# Changing a nanobody against a winged helix-turn-helix protein

The target, a winged helix-turn-helix domain-containing protein from Alphaproteobacteria, possibly one domain of it: MPVVRISDATWDRLKRYARPLEDTPDDVIRTALDALDKTLGKTPPKPIRAAPKPRGKKTPQREFRNPLMRVLLDLGGAAFSKDIRDRMEPEVRSMLGAADLAPVSSGDPRWWNAVCWERNDLKKEGLMRSDSDRGIWELSEDGLREARRLSE

The starting nanobody: QVQLQESGGGLVQAGGSLRLTCALSERGFRVFITGWFRQPPGKEREFVASLNRATESTHYTDSVKGRFTISRDNAENTLYLQMNSLKTEDTAVYYCAARAFSRGGGRGITVYWGQGTQVTVSS

Structure prediction before any mutation:
């Protein structure tokens, strides 16, 4: 992880954009760079040193379970689906290939669609709550225990 | 709603210590992450420390690492910030915060704040 020096003025600007208890400085910087990339028509960079993936192979749905549960645990056990997707993308980026990035009919990338299906399986298994408010994904008590176990 | 009440602020000499206390009332809410923020004079509110209730993980802003410790007491539903080796630049209003979810209310996840407590570090 690189370490950089920035001015106090720039640091104060970063703190202004950080959502309390939700954003790290890295989250804010990544959001700003994504906005700049969109403005300039650039594609976000892929992770450096990612292992090559076979052409055309999609990642099995089940491979997203542990990253999803880890991300939810890091967010305290519940979050908006948009925030979960934003946190997961850098976590799973090294395992994604072209097939995983291709859109499904909804326009979502295939990898995120697979995560949504894995959430459904986690609900059926009682590891995620089925009574959460719209747009909120939530680990059950059993899900919290399992996520902690996987993080050991 | 989540209610947070800070105490323990005051005037202290540089090099001294204070312990801030935050009493949480969270009836009907699920609190995920708790933390401390501070607002120095004339500056934006800034992150100090957080505690993830699910993992017991703690995070600190660099300027307080090794000097401040966030902790909690489950029996008393109380969050603490132990502040040691205080410096004049630690002078601020300190706020307790909780990231929480209201069950069935349709309000989603939001952050609740205490009133703040003044910490003044004299040279």
């Amino acid at each position: 992880m690189p370490v950089v020096r920035i001015s106090d003025a720039t640091w104060d600007r970063l703190k202004r954009y950080a959502r309390p208890l939700e954003d790290t400085p890295d989250d804010v910087i990544r959001t700003a760079l994504d906005a700049l990339d969109k403005t300039l028509g650039k594609t976000p960079p892929k992770p450096i040193r990612a292992a090559p993936k076979p052409r055309g192979k999609k990642t099995p749905q089940r491979e997203f379970r542990n990253p999803l549960m880890r991300v939810l645990l890091d967010l305290g056990g519940a979050a908006f689906s948009k925030d979960i997707r934003d946190r997961m993308e850098p976590e799973v980026r090294s395992m994604l290939g072209a097939a995983d990035l291709a859109p499904v009919s909804s326009g979502d990338p295939r990898w995120w669609n697979a995560v949504c299906w894995e959430r459904n399986d986690l609900k059926k298994e009682g590891l995620m709550r089925s009574d959460s408010d719209r747009g909120i994904w939530e680990l059950s008590e059993d899900g919290l225990r399992e996520a902690r176990r996987l993080s050991e | 709603q989540v209610q947070l009440q800070e105490s323990g602020g005051g005037l202290v000499q540089a090099g001294g210590s204070l312990r801030l206390t935050c009493a949480l009332s969270e009836r009907g809410f699920r609190v995920f992450i708790t933390g401390w923020f501070r607002q120095p004079p004339g500056k934006e509110r800034e992150f100090v420390a957080s505690l993830n209730r699910a993992t017991e993980s703690t995070h600190y802003t660099d300027s307080v690492k090794g000097r401040f410790t966030i902790s909690r007491d489950n029996a008393e539903n109380t969050l603490y910030l132990q502040m040691n080796s205080l410096k004049t630049e630690d002078t601020a209003v300190y706020y307790c915060a909780a990231r929480a979810f209201s069950r069935g209310g349709g309000r989603g996840i939001t952050v609740y704040w205490g009133q703040g407590t003044q910490v003044t570090v004299s040279s």

The target site included helix residues K15, R16 and L73 to L75, loop residues P20 to E22, G76 and G77, and strand residues A78 to F80, I136 and E138. Numbering runs sequentially along each chain, without an antibody scheme. All structures and outcomes here were computed rather than measured.

Each step changed the binder's parent sequence, the best design up to that point.

## Step 1: A54N and T55F

In CDR2, A54 rested against target G76 and made a backbone hydrogen bond to target R148, while T55 touched target L73. The predicted consequence was much worse binding. No reliable pose emerged, perhaps because the larger side chains crowded this contact.

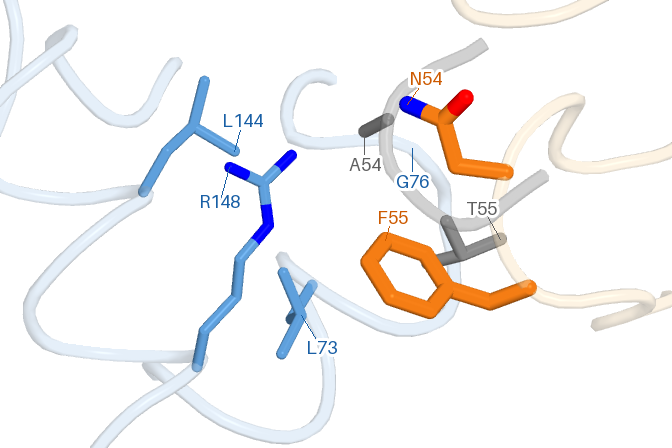
A54N and T55F near target L73, G76 and R148, with old side chains gray, new ones orange and target residues blue. Dashes in these pictures mark polar contacts in a single prediction; the description keeps to bonds found in a majority of the models.

## Step 2: R107L and V111F

In CDR3, R107 had no steady contact, and V111 grazed target P20 and L21. These changes sharply weakened predicted affinity. The binder could not be placed confidently, and such sparse contacts do not explain why.

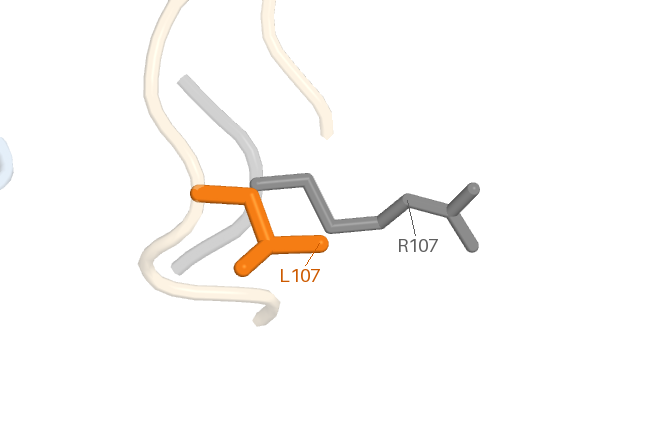
R107L, with no target residue close enough to draw.

## Step 3: G105S and R107E

Also in CDR3, G105 brushed target D133, while R107 lacked a regular partner. Predicted binding afterward was stronger, and this became the parent sequence. S105 still only brushed D133 and E107 found no partner, but binder V111 now packed against target P20. The pair may have shifted the loop indirectly, though neither change can be credited alone.

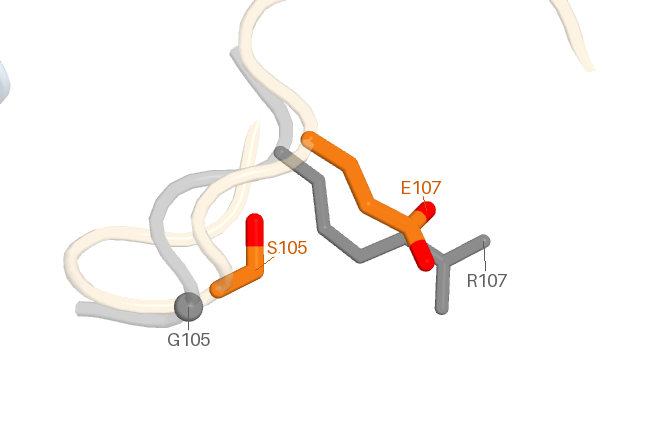
G105S and R107E, with no target residue close enough to draw.

## Step 4: R30F and G106E

R30 in CDR1 formed a salt bridge with target E138 and a hydrogen bond to the backbone of target L139. G106 in CDR3 skimmed target D133. Introduced together, the changes severely compromised predicted affinity, leaving no dependable pose. Phenylalanine cannot form that salt bridge, and glutamate may have repelled D133.

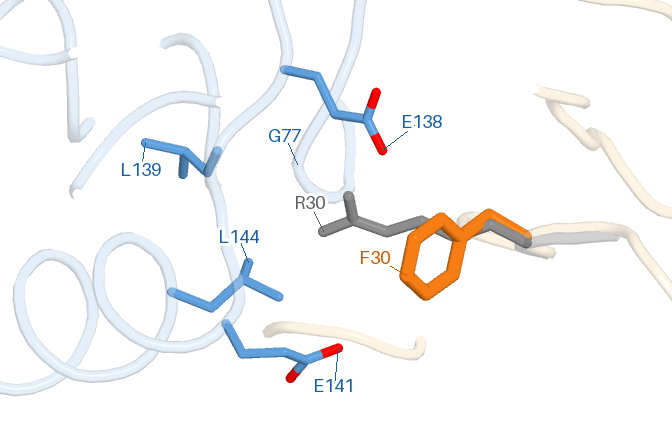
R30F overlaid on the parent's pose, near target E138 and L139.

## Step 5: T34S and G108I

T34 in CDR1 lightly touched target L21, as G108 in CDR3 did target F80 and I136. For this pair, predicted binding was far lower, and the pose was uncertain. Replacing glycine with branched isoleucine may have restricted the loop's shape.

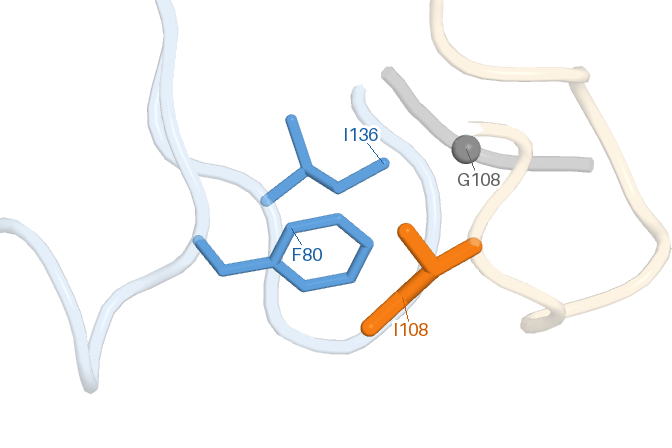
G108I beside target F80 and I136.

## Step 6: F32H and S105H

F32 in CDR1 lay against target G76 and A78, and S105 was at the edge of target D133. With both histidines, the binder was predicted to bind much less readily and had no clear placement. A smaller, more polar ring at 32 may have covered that patch poorly.

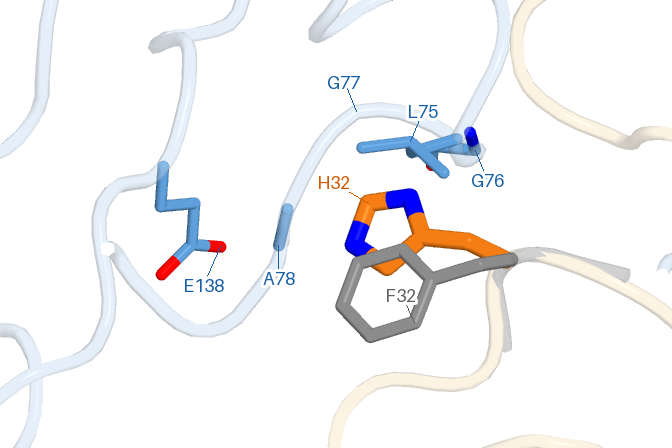
F32H near target G76, A78 and E138.

## Step 7: T34N and R99F

T34 only grazed target L21. R99 in CDR3 packed against target L21 and E22, formed a salt bridge with E22, and hydrogen-bonded to the backbone of target L75 and A78. Predicted binding worsened greatly, and no convincing complex formed. Phenylalanine offers neither charge nor side-chain hydrogen bond donors, which probably mattered.

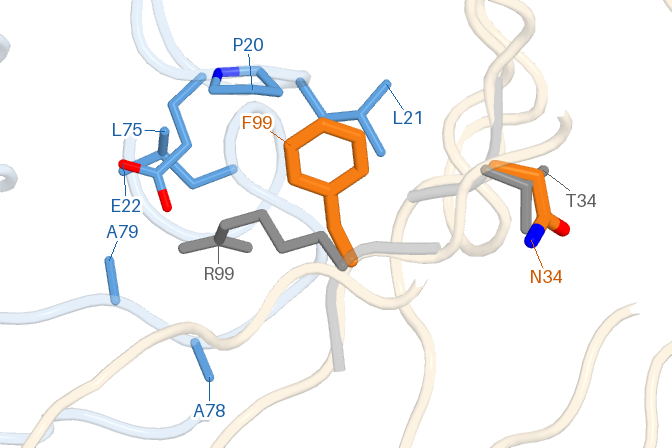
R99F and T34N overlaid on the parent's pose, near target L21, E22, L75 and A78.

## Step 8: A98L and I109L

In CDR3, A98 brushed target L21, while I109 nestled against target A78, A79, F80 and I136. The changes markedly weakened predicted affinity and left the pose unresolved. Leucine is as hydrophobic as isoleucine but branches differently, so shape at 109, or bulk at 98, may have been responsible.

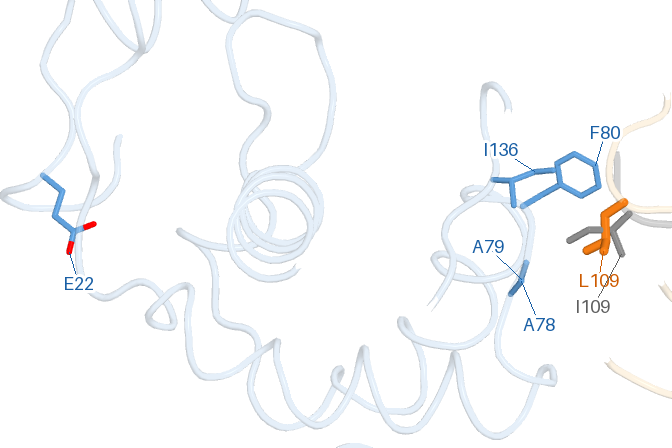
I109L beside target A78, A79, F80 and I136.

## Step 9: T34E and S105T

T34 and S105 made marginal contact with target L21 and D133, respectively. Binding after these changes was predicted to be far weaker, without a trustworthy pose. A charge near hydrophobic L21 could have been costly, but the contacts gave little guidance.

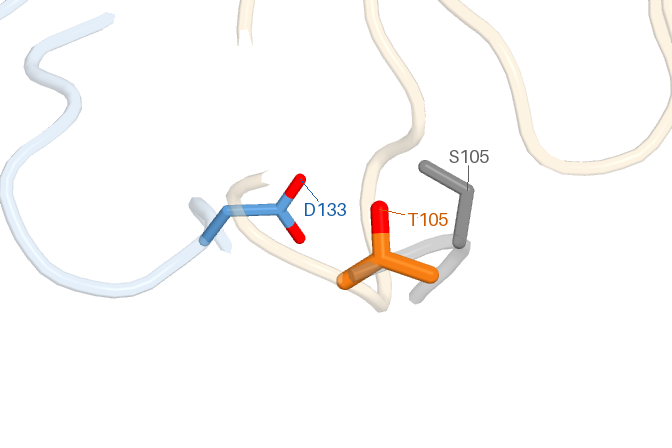
S105T near target D133.

## Step 10: R99F and F101K

R99 linked target E22 with the backbone of target L75 and A78, and F101 in CDR3 leaned on target I136 and E138. Together, the changes gave a greatly reduced predicted affinity and no credible placement. Lysine might have paired with E138, but any such benefit apparently did not offset losing the arginine.

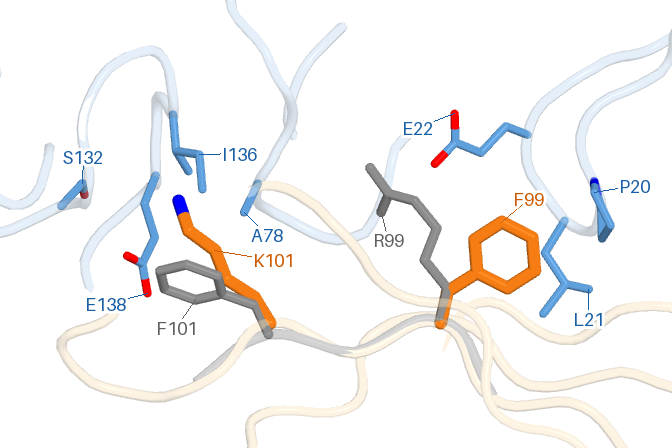
R99F and F101K overlaid on the parent's pose, near target E22, I136 and E138.

## Step 11: N52H and S102D

N52 in CDR2 hydrogen-bonded to the backbone of target L73 and D74, and S102 in CDR3 skimmed target D133. For this variant, predicted binding was much lower and the pose indeterminate. Histidine may have missed asparagine's bonding geometry, while aspartate risked repelling D133.

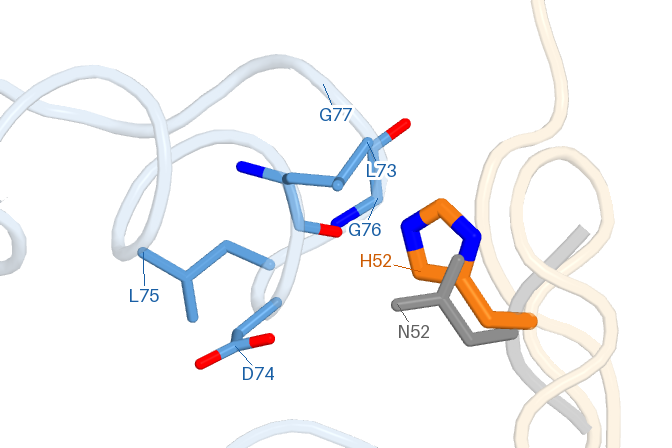
N52H overlaid on the parent's pose, near target L73 and D74.

## Step 12: F32Y and I109L

F32 covered target G76 and A78, while I109 met target A78, A79, F80 and I136. The changed binder was predicted to bind far less readily. Y32 kept its packing, also touched target G77 and hydrogen-bonded to target E138. However, L109 lost A78 and I136, binder G104 lost its backbone hydrogen bond to target D133, and binder R30 lay near the like charge of target R129. A poorer CDR3 fit plausibly outweighed the new bond.

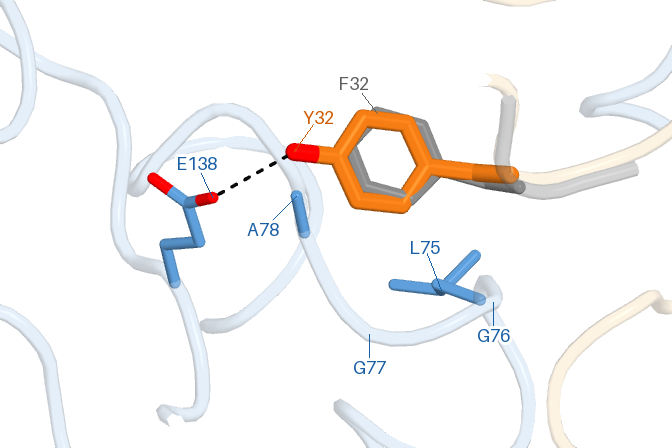
F32Y near target G76, G77, A78 and E138.

## Step 13: G35I and I109T

G35 in CDR1 lightly touched target L21, and I109 occupied the hydrophobic patch around target F80. Predicted binding worsened substantially, with no reliable pose. Threonine probably offered too little nonpolar surface, and isoleucine may have lacked room at 35.

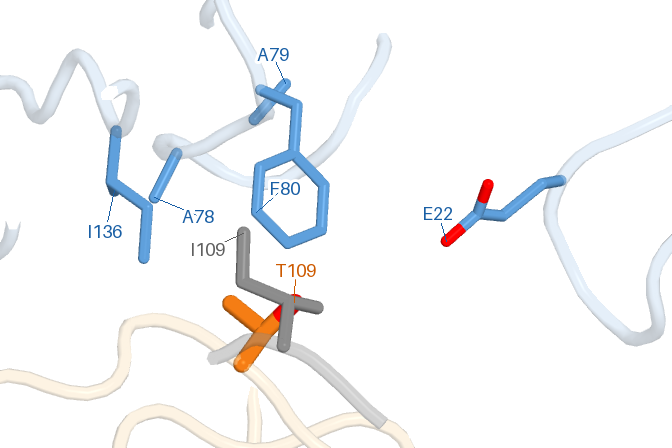
I109T overlaid on the parent's pose, near target A78, F80 and I136.

## Step 14: V31I and F101L

V31 in CDR1 had no lasting contact, while F101 rested on target I136 and E138. These changes improved predicted affinity and were carried into the parent sequence. I31 still had no steady partner, L101 retained only E138, and binder R30 lay near target R129. The contacts do not explain the gain, though an aromatic ring at 101 was evidently dispensable.

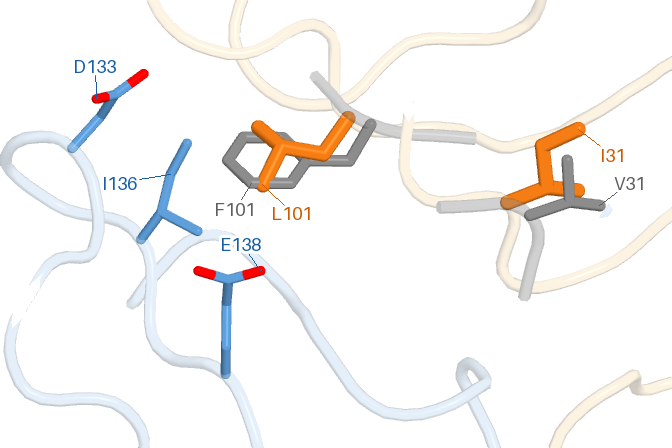
F101L and V31I, with target D133, I136 and E138.

## Step 15: A54I and I109V

A54 sat against target G76 and bonded through its backbone to target R148, while I109 contacted target A78 to F80 and I136. Predicted binding afterward was far weaker, and the placement was unclear. Isoleucine may have crowded G76, and valine may have underfilled the patch.

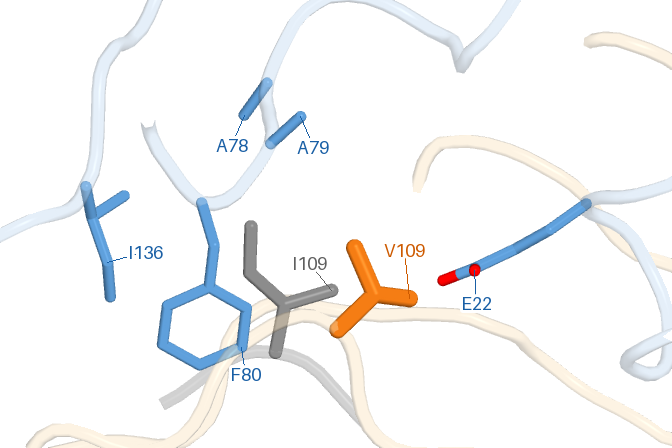
I109V overlaid on the parent's pose, near target A78, F80 and I136.

## Step 16: F32Y and R99Y

F32 lay across target G76 to A78, and R99 held its salt bridge to target E22 and bonds to target L75 and A78. The two tyrosines severely compromised predicted affinity, and no pose was dependable. As with phenylalanine, an uncharged ring at 99 probably could not replace arginine's network.

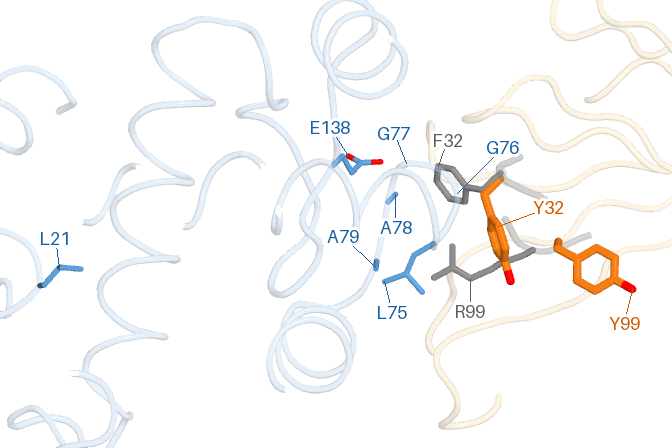
F32Y and R99Y near target L21, L75, G76, A78 and E138.

## The resulting design

The best design, from step 14, carried V31I, F101L, G105S and R107E: QVQLQESGGGLVQAGGSLRLTCALSERGFRIFITGWFRQPPGKEREFVASLNRATESTHYTDSVKGRFTISRDNAENTLYLQMNSLKTEDTAVYYCAARALSRGSGEGITVYWGQGTQVTVSS

Its interface was modelled confidently, and its predicted binding was far better than the start's.

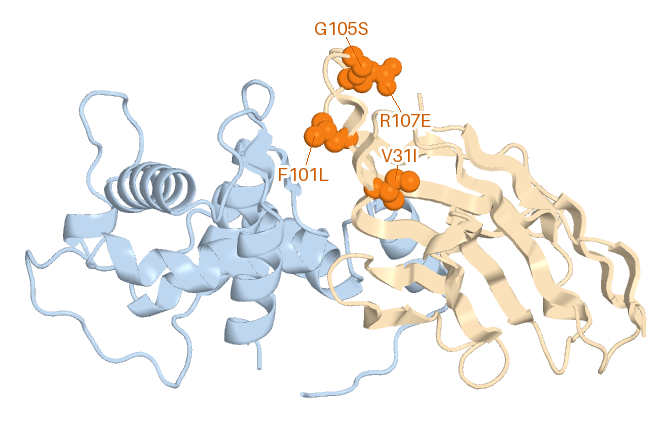
The final complex, with the target pale blue, the binder pale orange and changed side chains as orange spheres.

## What this target wants

The predictions favor arginine at binder 99, to engage target E22 and nearby backbone, and isoleucine at 109, to fit the patch around target F80. Every replacement at either position fared much worse, although always alongside another change.

They also favor keeping binder F32 and a small residue at 54 against target G76, N52 for backbone hydrogen bonds, and R30 opposite target E138, which binder R103 also bridged in the final model. Binder I33, F37, V111 and W113 supplied hydrophobic cover around target P20 and L21, and binder E46 paired with target K15. Of these five, only V111 was varied.

The predicted gains came from changing peripheral positions while preserving that core. The results argue against added bulk at binder 35, 54, 98 and 108, and against acidic residues at 102 and 106, near target D133. Because changes came in pairs, each of these cautions remains an inference.